Q: The target is a PKD domain-containing protein from Bacteroidota: MKNSILLFVLLLSLTLASCTKKTPEPVKIPDNNSDFAFLSLTAAKEVLVVGEQTDITATANGSGLTYEWTAPIGILSGEGKTIQFTACCEGDHPVTCKVKDSKGNSSEKTINIFANP

The starting antibody Fv, numbered sequentially along each chain, is: VH: QVQLVQSGAEVKKPGASVKVSCKASGYTFTSHAIHWVRQAPGQGLEWMGTIILFNGNANYAQKFQGRVSMTRDTSTSTVYMELSSLRYEDTAVYYCARFRSGRSGGREPTYEFPLDYWGQGTLVTVSS VL: QSVLTQPASVSGSPGQSITISCTGTSSDVGRYGSVSWYQQHPGKAPKLMIYEVSKLPSGVSSRFSGSKSGNTASLTISGLQAEDEADYYCFSYTDNGGAVFGGGTKLTVL

The two are predicted to dock like this:
């Protein structure tokens, strides 16, 4: 009797857990109250050694913001307003972010990440 | 002195593969990238791809995608370019060249990406 | 689709100035302004002459200069000398992380 009761309770809790996510969290519509502005492009660390990684963060006002990251050299990882950047080579690594809002406004900024060997 | 010394000339049959080496000295090997560039007889320079020596990642020109492989051995400071399924039009001199980044160190980024040092070239002849 | 177009040949007499053009098919000649120029004598590896549009590497004569206007980069050689007779290539990175050479220009010194 003990093993049957425990198994029944375990099966009941598994079925409830798998079924209880009844509503997905709603997708939030971006707030259109803010004027569009690309305020800053900053890195946690601007001087690296080759192979070291840093976060780079775009700070902007607006609604429905999207972020496009490019770099001629180095390694970009992740997406959104904060990405990881890995220095590949000694010297300068320009990193560019283009920010767009839902109305089609856009702006871009470039930051330099320098790497020592 | 920065030097890039390439392996010697090769003669290959169509359908074979060739692996060209490029030994670097005089700088921190893993802190740079290497481009491979070829030149068919009487023709211009053709970019083939780039390898980042820190991690071995490579980016290939679309024309060579699927036939080219770029690798490196950090213990010998040597870069390799292998071209497979050789054709007569692959007859060329193959160069390795060092990528150089700028050194502004300031708020204004620089975009200095020249090929500042070149190997002597490796002639690969594809003939039957 | 980046293509760098150069004239097939140019010529000049000793002491003259000549200009070699390099035109992209878009407004982005030299992604991030990164255009470089290479000189190649027959049987030799290319040599870097100009980087970042207009900068001279150490050991390159100041007779060589570079500029850019719109989608056209230019290499100018003043005080033309016999040893300047060579092939010249422009080079740029493309928007998709690749790179491209111009078709090359044969300079003849008459």
């Amino acid at each position: 009797m003990k093993n049957s009761i425990l198994l029944f309770v375990l099966l009941l809790s598994l079925t409830l857990a798998s079924c209880t996510k009844k509503t997905p969290e709603p997708v939030k519509i971006p707030d259109n109250n803010s004027d569009f502005a690309f305020l800053s492009l900053t890195a946690a660390k601007e001087v690296l050694v080759v192979g070291e990684q840093t976060d780079i963060t775009a700070t902007a006002n607006g609604s429905g913001l999207t972020y496009e990251w490019t770099a001629p050299i180095g390694i970009l990882s992740g997406e959104g307003k904060t990405i990881q950047f890995t220095a590949c080579c000694e010297g300068d690594h320009p990193v560019t972010c283009k920010v767009k809002d839902s109305k089609g406004n856009s702006s871009e900024k470039t930051i330099n990440i320098f790497a020592n060997p | 002195q920065v030097q890039l010394v390439q392996s010697g000339a090769e003669v290959k049959k169509p359908g074979a593969s060739v692996k060209v080496s490029c030994k670097a000295s005089g700088y921190t090997f893993t802190s740079h990238a290497i481009h491979w560039v070829r030149q068919a007889p009487g023709q211009g320079l053709e970019w083939m791809g780039t390898i980042i020596l820190f991690n071995g990642n490579a980016n290939y020109a679309q024309k060579f995608q699927g036939r080219v492989s770029m690798t490196r051995d950090t213990s010998t400071s040597t870069v390799y370019m292998e071209l497979s399924s050789l054709r007569y039009e692959d007859t060329a001199v193959y160069y390795c060249a060092r990528f150089r980044s700028g050194r502004s160190g300031g708020r204004e980024p620089t975009y200095e990406f020249p090929l500042d040092y070149w190997g002597q070239g490796t002639l690969v002849t594809v003939s039957s | 689709q980046s293509v760098l177009t150069q004239p097939a040949s140019v010529s000049g007499s000793p002491g003259q100035s000549i200009t070699i053009s390099c035109t992209g098919t878009s407004s982005d000649v030299g992604r991030y302004g990164s255009v470089s120029w290479y000189q190649q004598h027959p049987g030799k590896a290319p040599k870097l002459m100009i980087y970042e549009v207009s900068k001279l590497p150490s050991g390159v004569s100041s007779r060589f200069s570079g500029s850019k206007s719109g989608n056209t980069a230019s290499l100018t050689i003043s005080g033309l000398q016999a040893e300047d007779e060579a092939d010249y290539y422009c080079f740029s990175y493309t928007d998709n992380g690749g790179a491209v050479f111009g078709g090359g220009t044969k300079l003849t010194v008459l």

A: All structures and binding effects here are computed, not measured.

Q: What does HC Gly102→Ser/Ser104→Phe/Gly105→Asp do?

A: Computed binding goes down sharply. All three original residues hydrogen-bond to target Asp92, and the variant cannot be placed reliably. Lost flexibility or an acid beside Asp92 may be responsible.

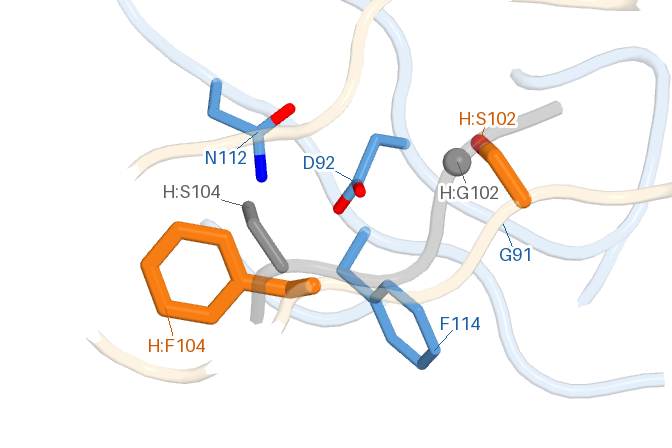
HC Gly102→Ser/Ser104→Phe near target Asp92 and Phe114, with old side chains gray, new ones orange and target residues blue. In every panel, a dashed line is a polar contact in that particular model; a bond that most other predictions lack is treated as absent in the text.

Q: And HC Ser31→Asp/Gly102→His/Ser104→Arg?

A: The modelled interaction gets much weaker, with no dependable pose. HC Ser31 originally lies against target Glu90, which might repel an aspartate, while the other mutations alter partners of target Asp92.

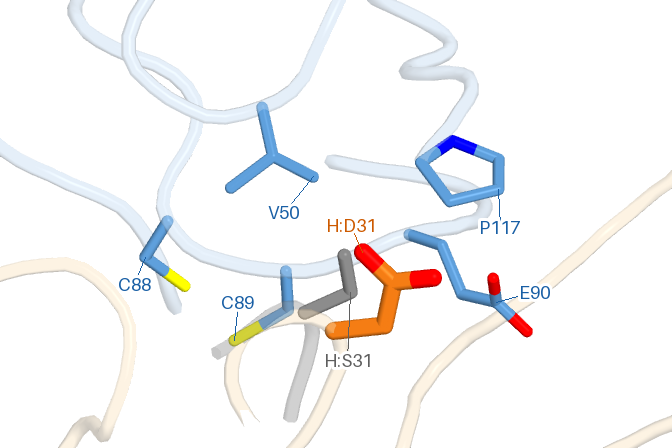
HC Ser31→Asp, overlaid on the earlier pose, near target Glu90 and Pro117.

Q: What about HC Thr28→Ile/Tyr111→Asp/Phe113→Pro?

A: This is predicted to be severely damaging. Both original rings rest on target Pro94, and HC Phe113 also covers target Pro72 and Ile73. The new geometry is uncertain, but losing that hydrophobic cover is a plausible cause.

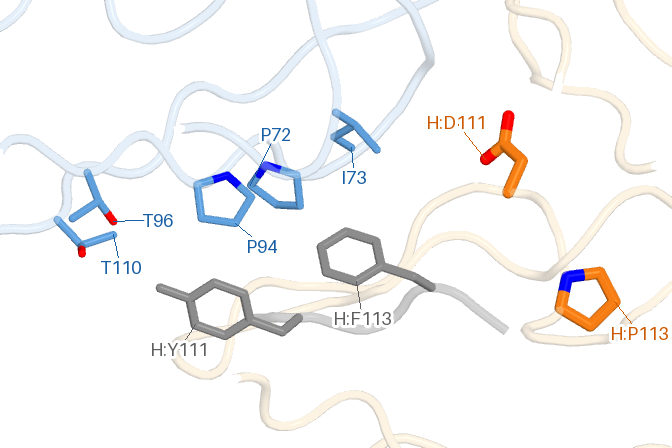
HC Tyr111→Asp/Phe113→Pro, overlaid on the earlier pose, near target Pro72, Ile73 and Pro94.

Q: How does HC Ser31→Asp/Ser101→Trp/Tyr111→Ile fare?

A: Computed binding drops steeply, and no clear pose emerges. HC Ser101 originally fits against target Gly91 and bonds to the Asp92 backbone, where tryptophan may be too bulky. The other mutations could also contribute.

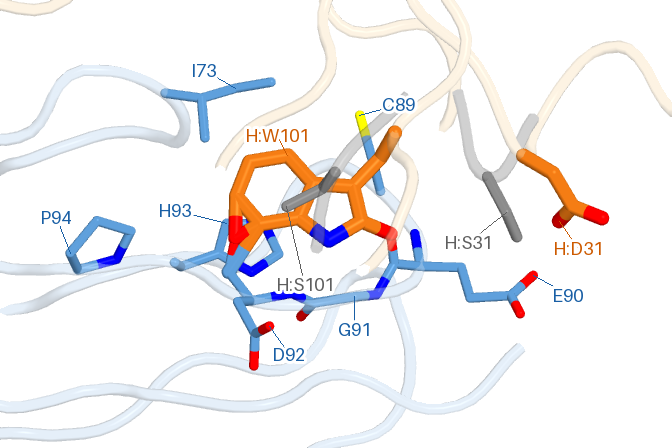
HC Ser31→Asp/Ser101→Trp near target Glu90, Gly91 and Asp92.

Q: And HC Ser31→Val/Asn55→Ile/Arg103→Asn?

A: It is predicted to be tolerated, with essentially no change, so the starting design remains the current lead. HC Val31 keeps the backbone bond to target Glu90 and reaches Val50. HC Ile55 meets target Ile75, and HC Asn103 engages target Asp92 and Phe114. These added contacts bring no evident gain.

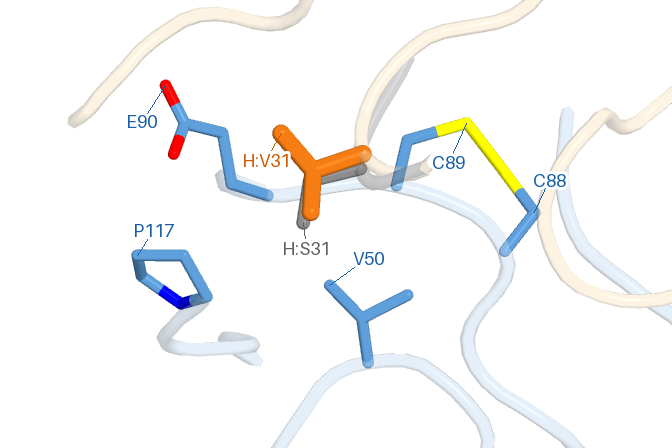
HC Ser31→Val near target Val50, Glu90 and Pro117.

Q: What happens with HC His32→Tyr/Pro109→Ser plus LC Gly97→Asn?

A: The modelled interaction gets weaker, and the pose is uncertain. The mutations may disturb HC His32's contact with target Glu90 and HC Pro109's fit against target Pro94, Thr110 and Asn112. LC Gly97 has no consistent contact to lose.

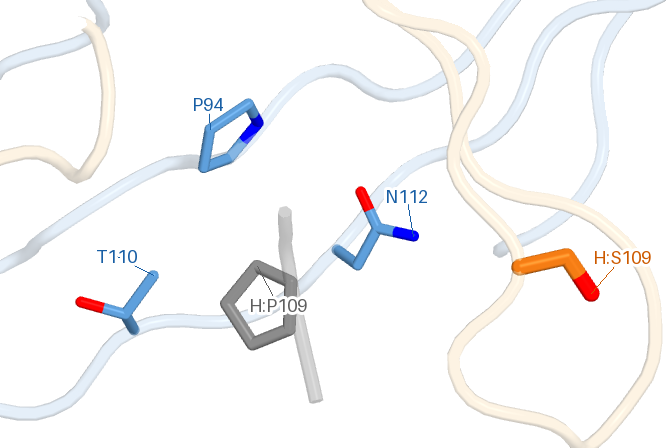
HC Pro109→Ser, overlaid on the earlier pose, near target Pro94, Thr110 and Asn112.

Q: And HC Asn57→Glu/Gly105→Arg/Pro114→Ala?

A: Computed binding goes up, making this the current lead. HC Glu57 and Ile52 now touch target Ile75, while HC Pro109 and Tyr111 settle against target Asp92. However, HC positions 104, 105 and 110 each lose a hydrogen bond to that aspartate, and neither HC Arg105 nor Ala114 makes a lasting contact. Better packing may outweigh the losses.

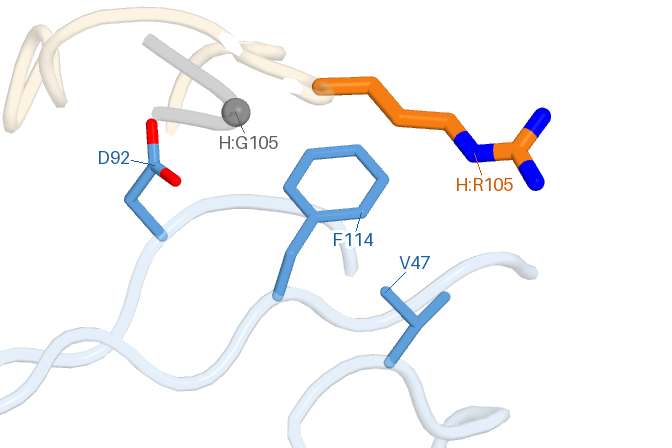
HC Gly105→Arg near target Val47, Asp92 and Phe114.

Q: What about HC Phe99→Met/Arg105→Gly/Pro109→Lys?

A: This is computed to be unfavorable. HC Met99 preserves contact with target Ile73 and Cys89, and HC position 105 stays unengaged. HC Lys109 gives up proline's fit against target Asp92 and Asn112, which may explain why the pose shifts.

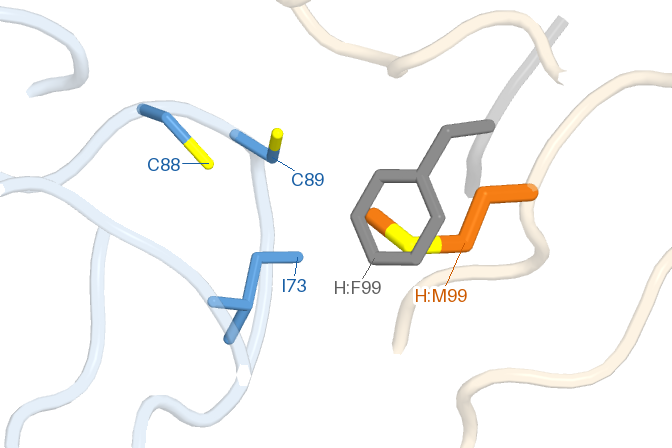
HC Phe99→Met near target Ile73 and Cys89.

Q: How does HC Gly102→Asn/Ser104→Thr/Tyr111→Phe fare?

A: The modelled interaction gets stronger, and this becomes the current lead. Where glycine offers only a backbone bond, HC Asn102 hydrogen-bonds to both the backbone and side chain of target Asp92, plausibly helping. HC Phe111 retains tyrosine's contacts with target Asp92 and Pro94, while HC Thr104 stays peripheral.

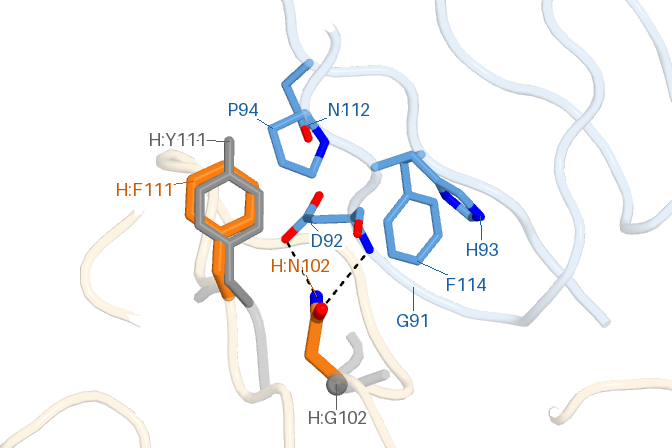
HC Gly102→Asn/Tyr111→Phe near target Asp92 and Pro94.

Q: And HC Ile52→Val/Asn55→Asp/Phe111→Pro?

A: Computed binding goes far down, leaving no trustworthy pose. The variant shortens HC Ile52, which contacts target Ile75 and Cys88, puts a charge near Ile75, and removes the ring over target Pro94. Each could cost hydrophobic packing.

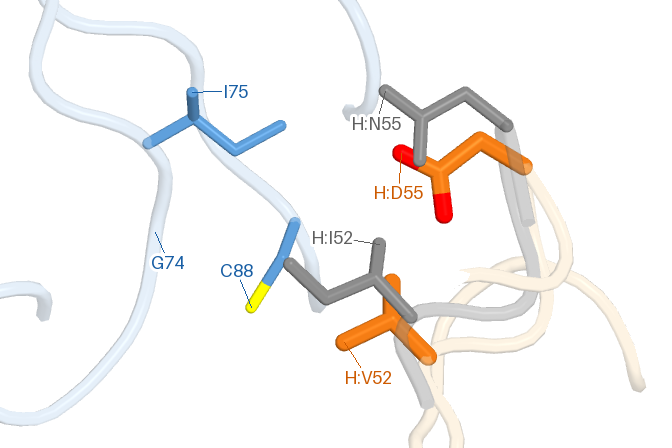
HC Ile52→Val/Asn55→Asp near target Ile75 and Cys88.

Q: What does HC Ile52→Trp/Asn102→Met/Thr110→Lys do?

A: It is predicted to be damaging. HC Trp52 keeps target Cys88 but trades Ile75 for Cys89. HC Met102 and Lys110 only graze target Asp92, and the lost hydrogen bonds probably matter.

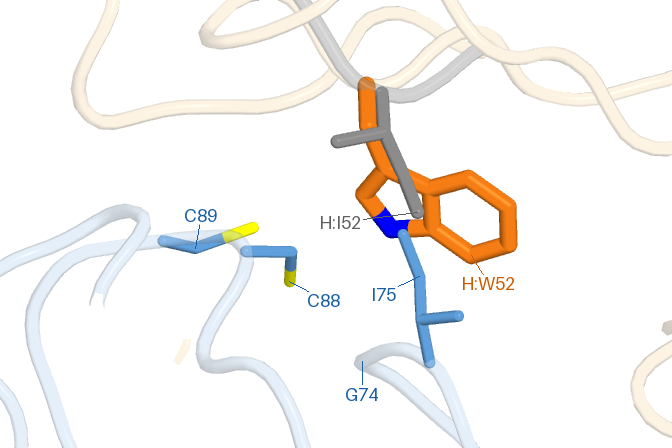
HC Ile52→Trp near target Ile75, Cys88 and Cys89.

Q: And HC Ala33→Met with LC Thr94→Lys/Asn96→Leu?

A: This is predicted to be advantageous and becomes the current lead. HC Met33 lies against target Ile73 and Cys89, apparently filling space that alanine leaves open. Previously unengaged, LC position 96 gains a backbone bond to target Pro72, which LC Lys94 just brushes. Either chain could supply the gain.

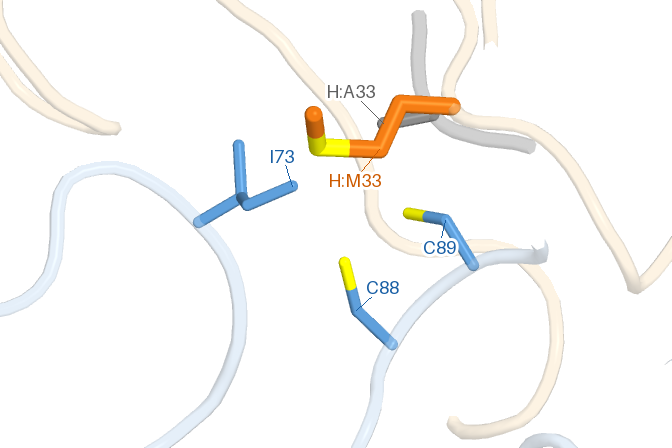
HC Ala33→Met near target Ile73 and Cys89.

Q: What about HC Phe99→His/Ser101→Ile with LC Val53→Asn?

A: Computed binding goes down. HC His99 largely loses phenylalanine's contact with target Ile73, and HC Ile101 lacks the hydroxyl that bonds to target Glu90's backbone. Both losses may count, whereas LC position 53 stays off the interface.

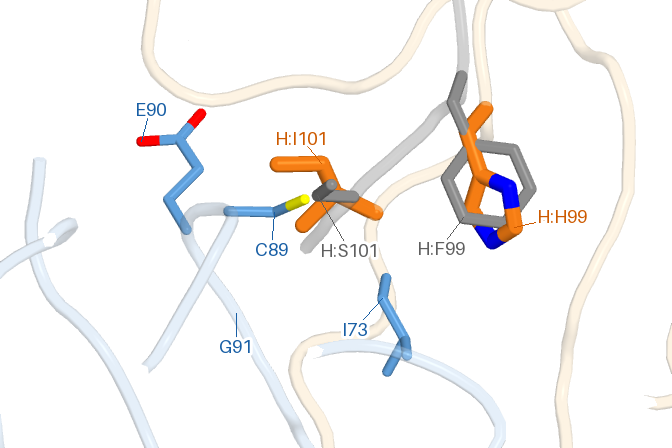
HC Phe99→His/Ser101→Ile near target Ile73 and Glu90.

Q: And HC Asn102→Ile/Pro109→Gly with LC Asp95→Val?

A: The modelled interaction gets far weaker. HC Ile102 cannot reproduce asparagine's bonds to target Asp92, and HC Gly109 loses the contacts with target Asp92 and Asn112. LC position 95 also releases target Pro72, so several anchors seem to loosen together.

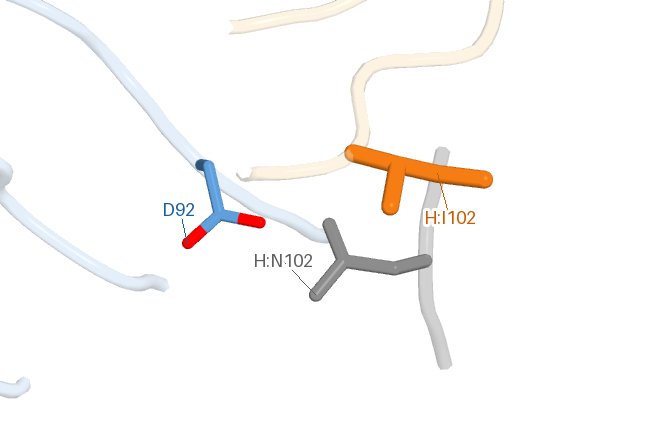
HC Asn102→Ile near target Asp92, with the old binder overlaid on the new pose.

Q: How does HC Ser31→Tyr/Asn55→Pro/Phe111→Asn fare?

A: It is computed to be highly unfavorable, and its placement is unresolved. Tyrosine may crowd serine's site by target Glu90 and Pro117, proline may distort the loop near target Ile75, and asparagine removes the ring on target Pro94.

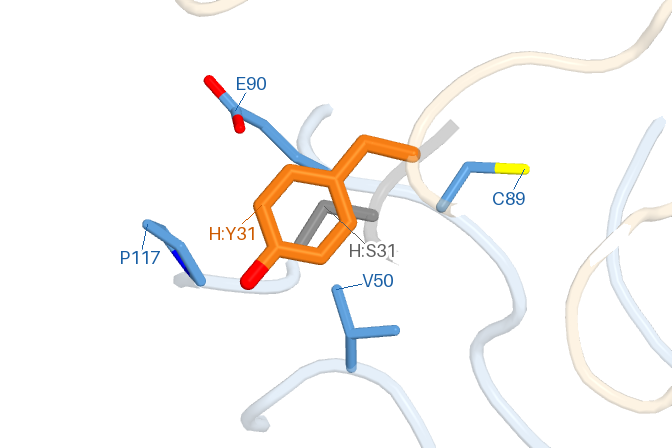
HC Ser31→Tyr near target Val50, Glu90 and Pro117.

Q: And HC Phe111→Asn with LC Tyr32→Leu/Lys94→Arg?

A: Computed binding goes down. HC Asn111 loses phenylalanine's close fit against target Asp92 and Pro94. LC Leu32 loses tyrosine's packing with target Pro72 and Pro94 and its hydrogen bond to Thr96. LC position 94 stays marginal, so the missing rings are the likelier cause.

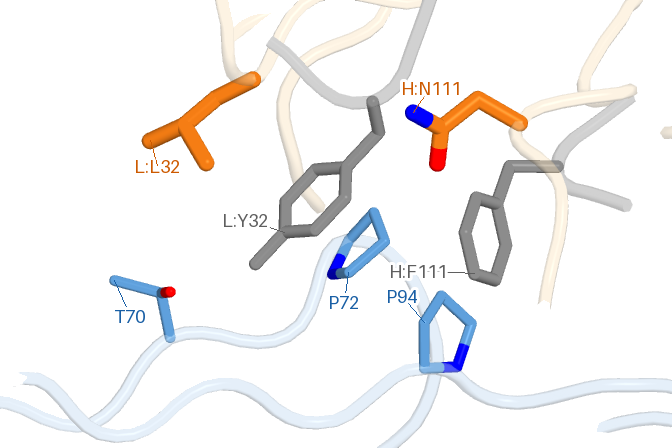
HC Phe111→Asn and LC Tyr32→Leu near target Pro72 and Pro94, with the old binder overlaid on the new pose.

Q: Which design comes out best overall?

A: The one carrying HC Ala33→Met/Asn57→Glu/Gly102→Asn/Ser104→Thr/Gly105→Arg/Tyr111→Phe/Pro114→Ala and LC Thr94→Lys/Asn96→Leu. Its computed binding is far above the start's, and its interface is confidently predicted.

Its sequence is: VH: QVQLVQSGAEVKKPGASVKVSCKASGYTFTSHMIHWVRQAPGQGLEWMGTIILFNGEANYAQKFQGRVSMTRDTSTSTVYMELSSLRYEDTAVYYCARFRSNRTRGREPTFEFALDYWGQGTLVTVSS VL: QSVLTQPASVSGSPGQSITISCTGTSSDVGRYGSVSWYQQHPGKAPKLMIYEVSKLPSGVSSRFSGSKSGNTASLTISGLQAEDEADYYCFSYKDLGGAVFGGGTKLTVL

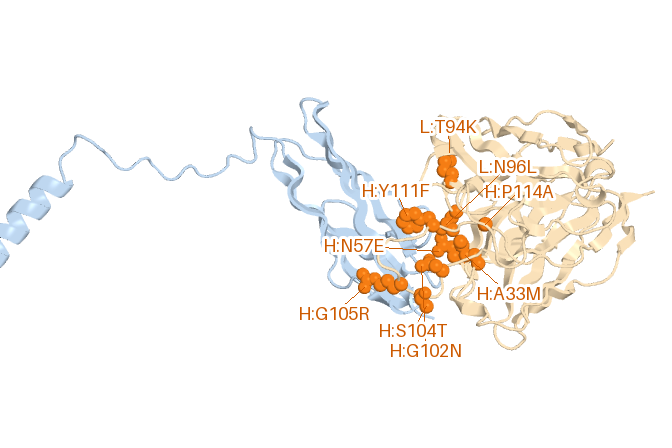
The final complex, with the target pale blue, the binder pale orange and side chains that differ from the start as orange spheres.

Q: What does this target want from a binder?

A: The predictions favor hydrophobic cover over target Pro72, Ile73 and Pro94, supplied by HC Met33 and the rings of HC Phe99, Phe111 and Phe113 and LC Tyr32 and Tyr93. HC Ile52 and Phe54 extend it over target Ile75 and Cys88.

Around target Glu90 and Asp92, they favor compact, neutral hydrogen-bonding residues, namely HC Ser101 and Asn102, with HC Pro109 packed alongside. Backbone bonds from HC Ser31 to target Glu90, HC Thr110 to target Asp92 and LC Leu96 to target Pro72 add support.

They disfavor variants that remove those rings, replace HC Pro109, put bulky or nonpolar residues at HC 101 or 102, or place aspartate at HC 31 or 105, near the target's acids. Because the mutations come in groups, each single-position preference remains an inference.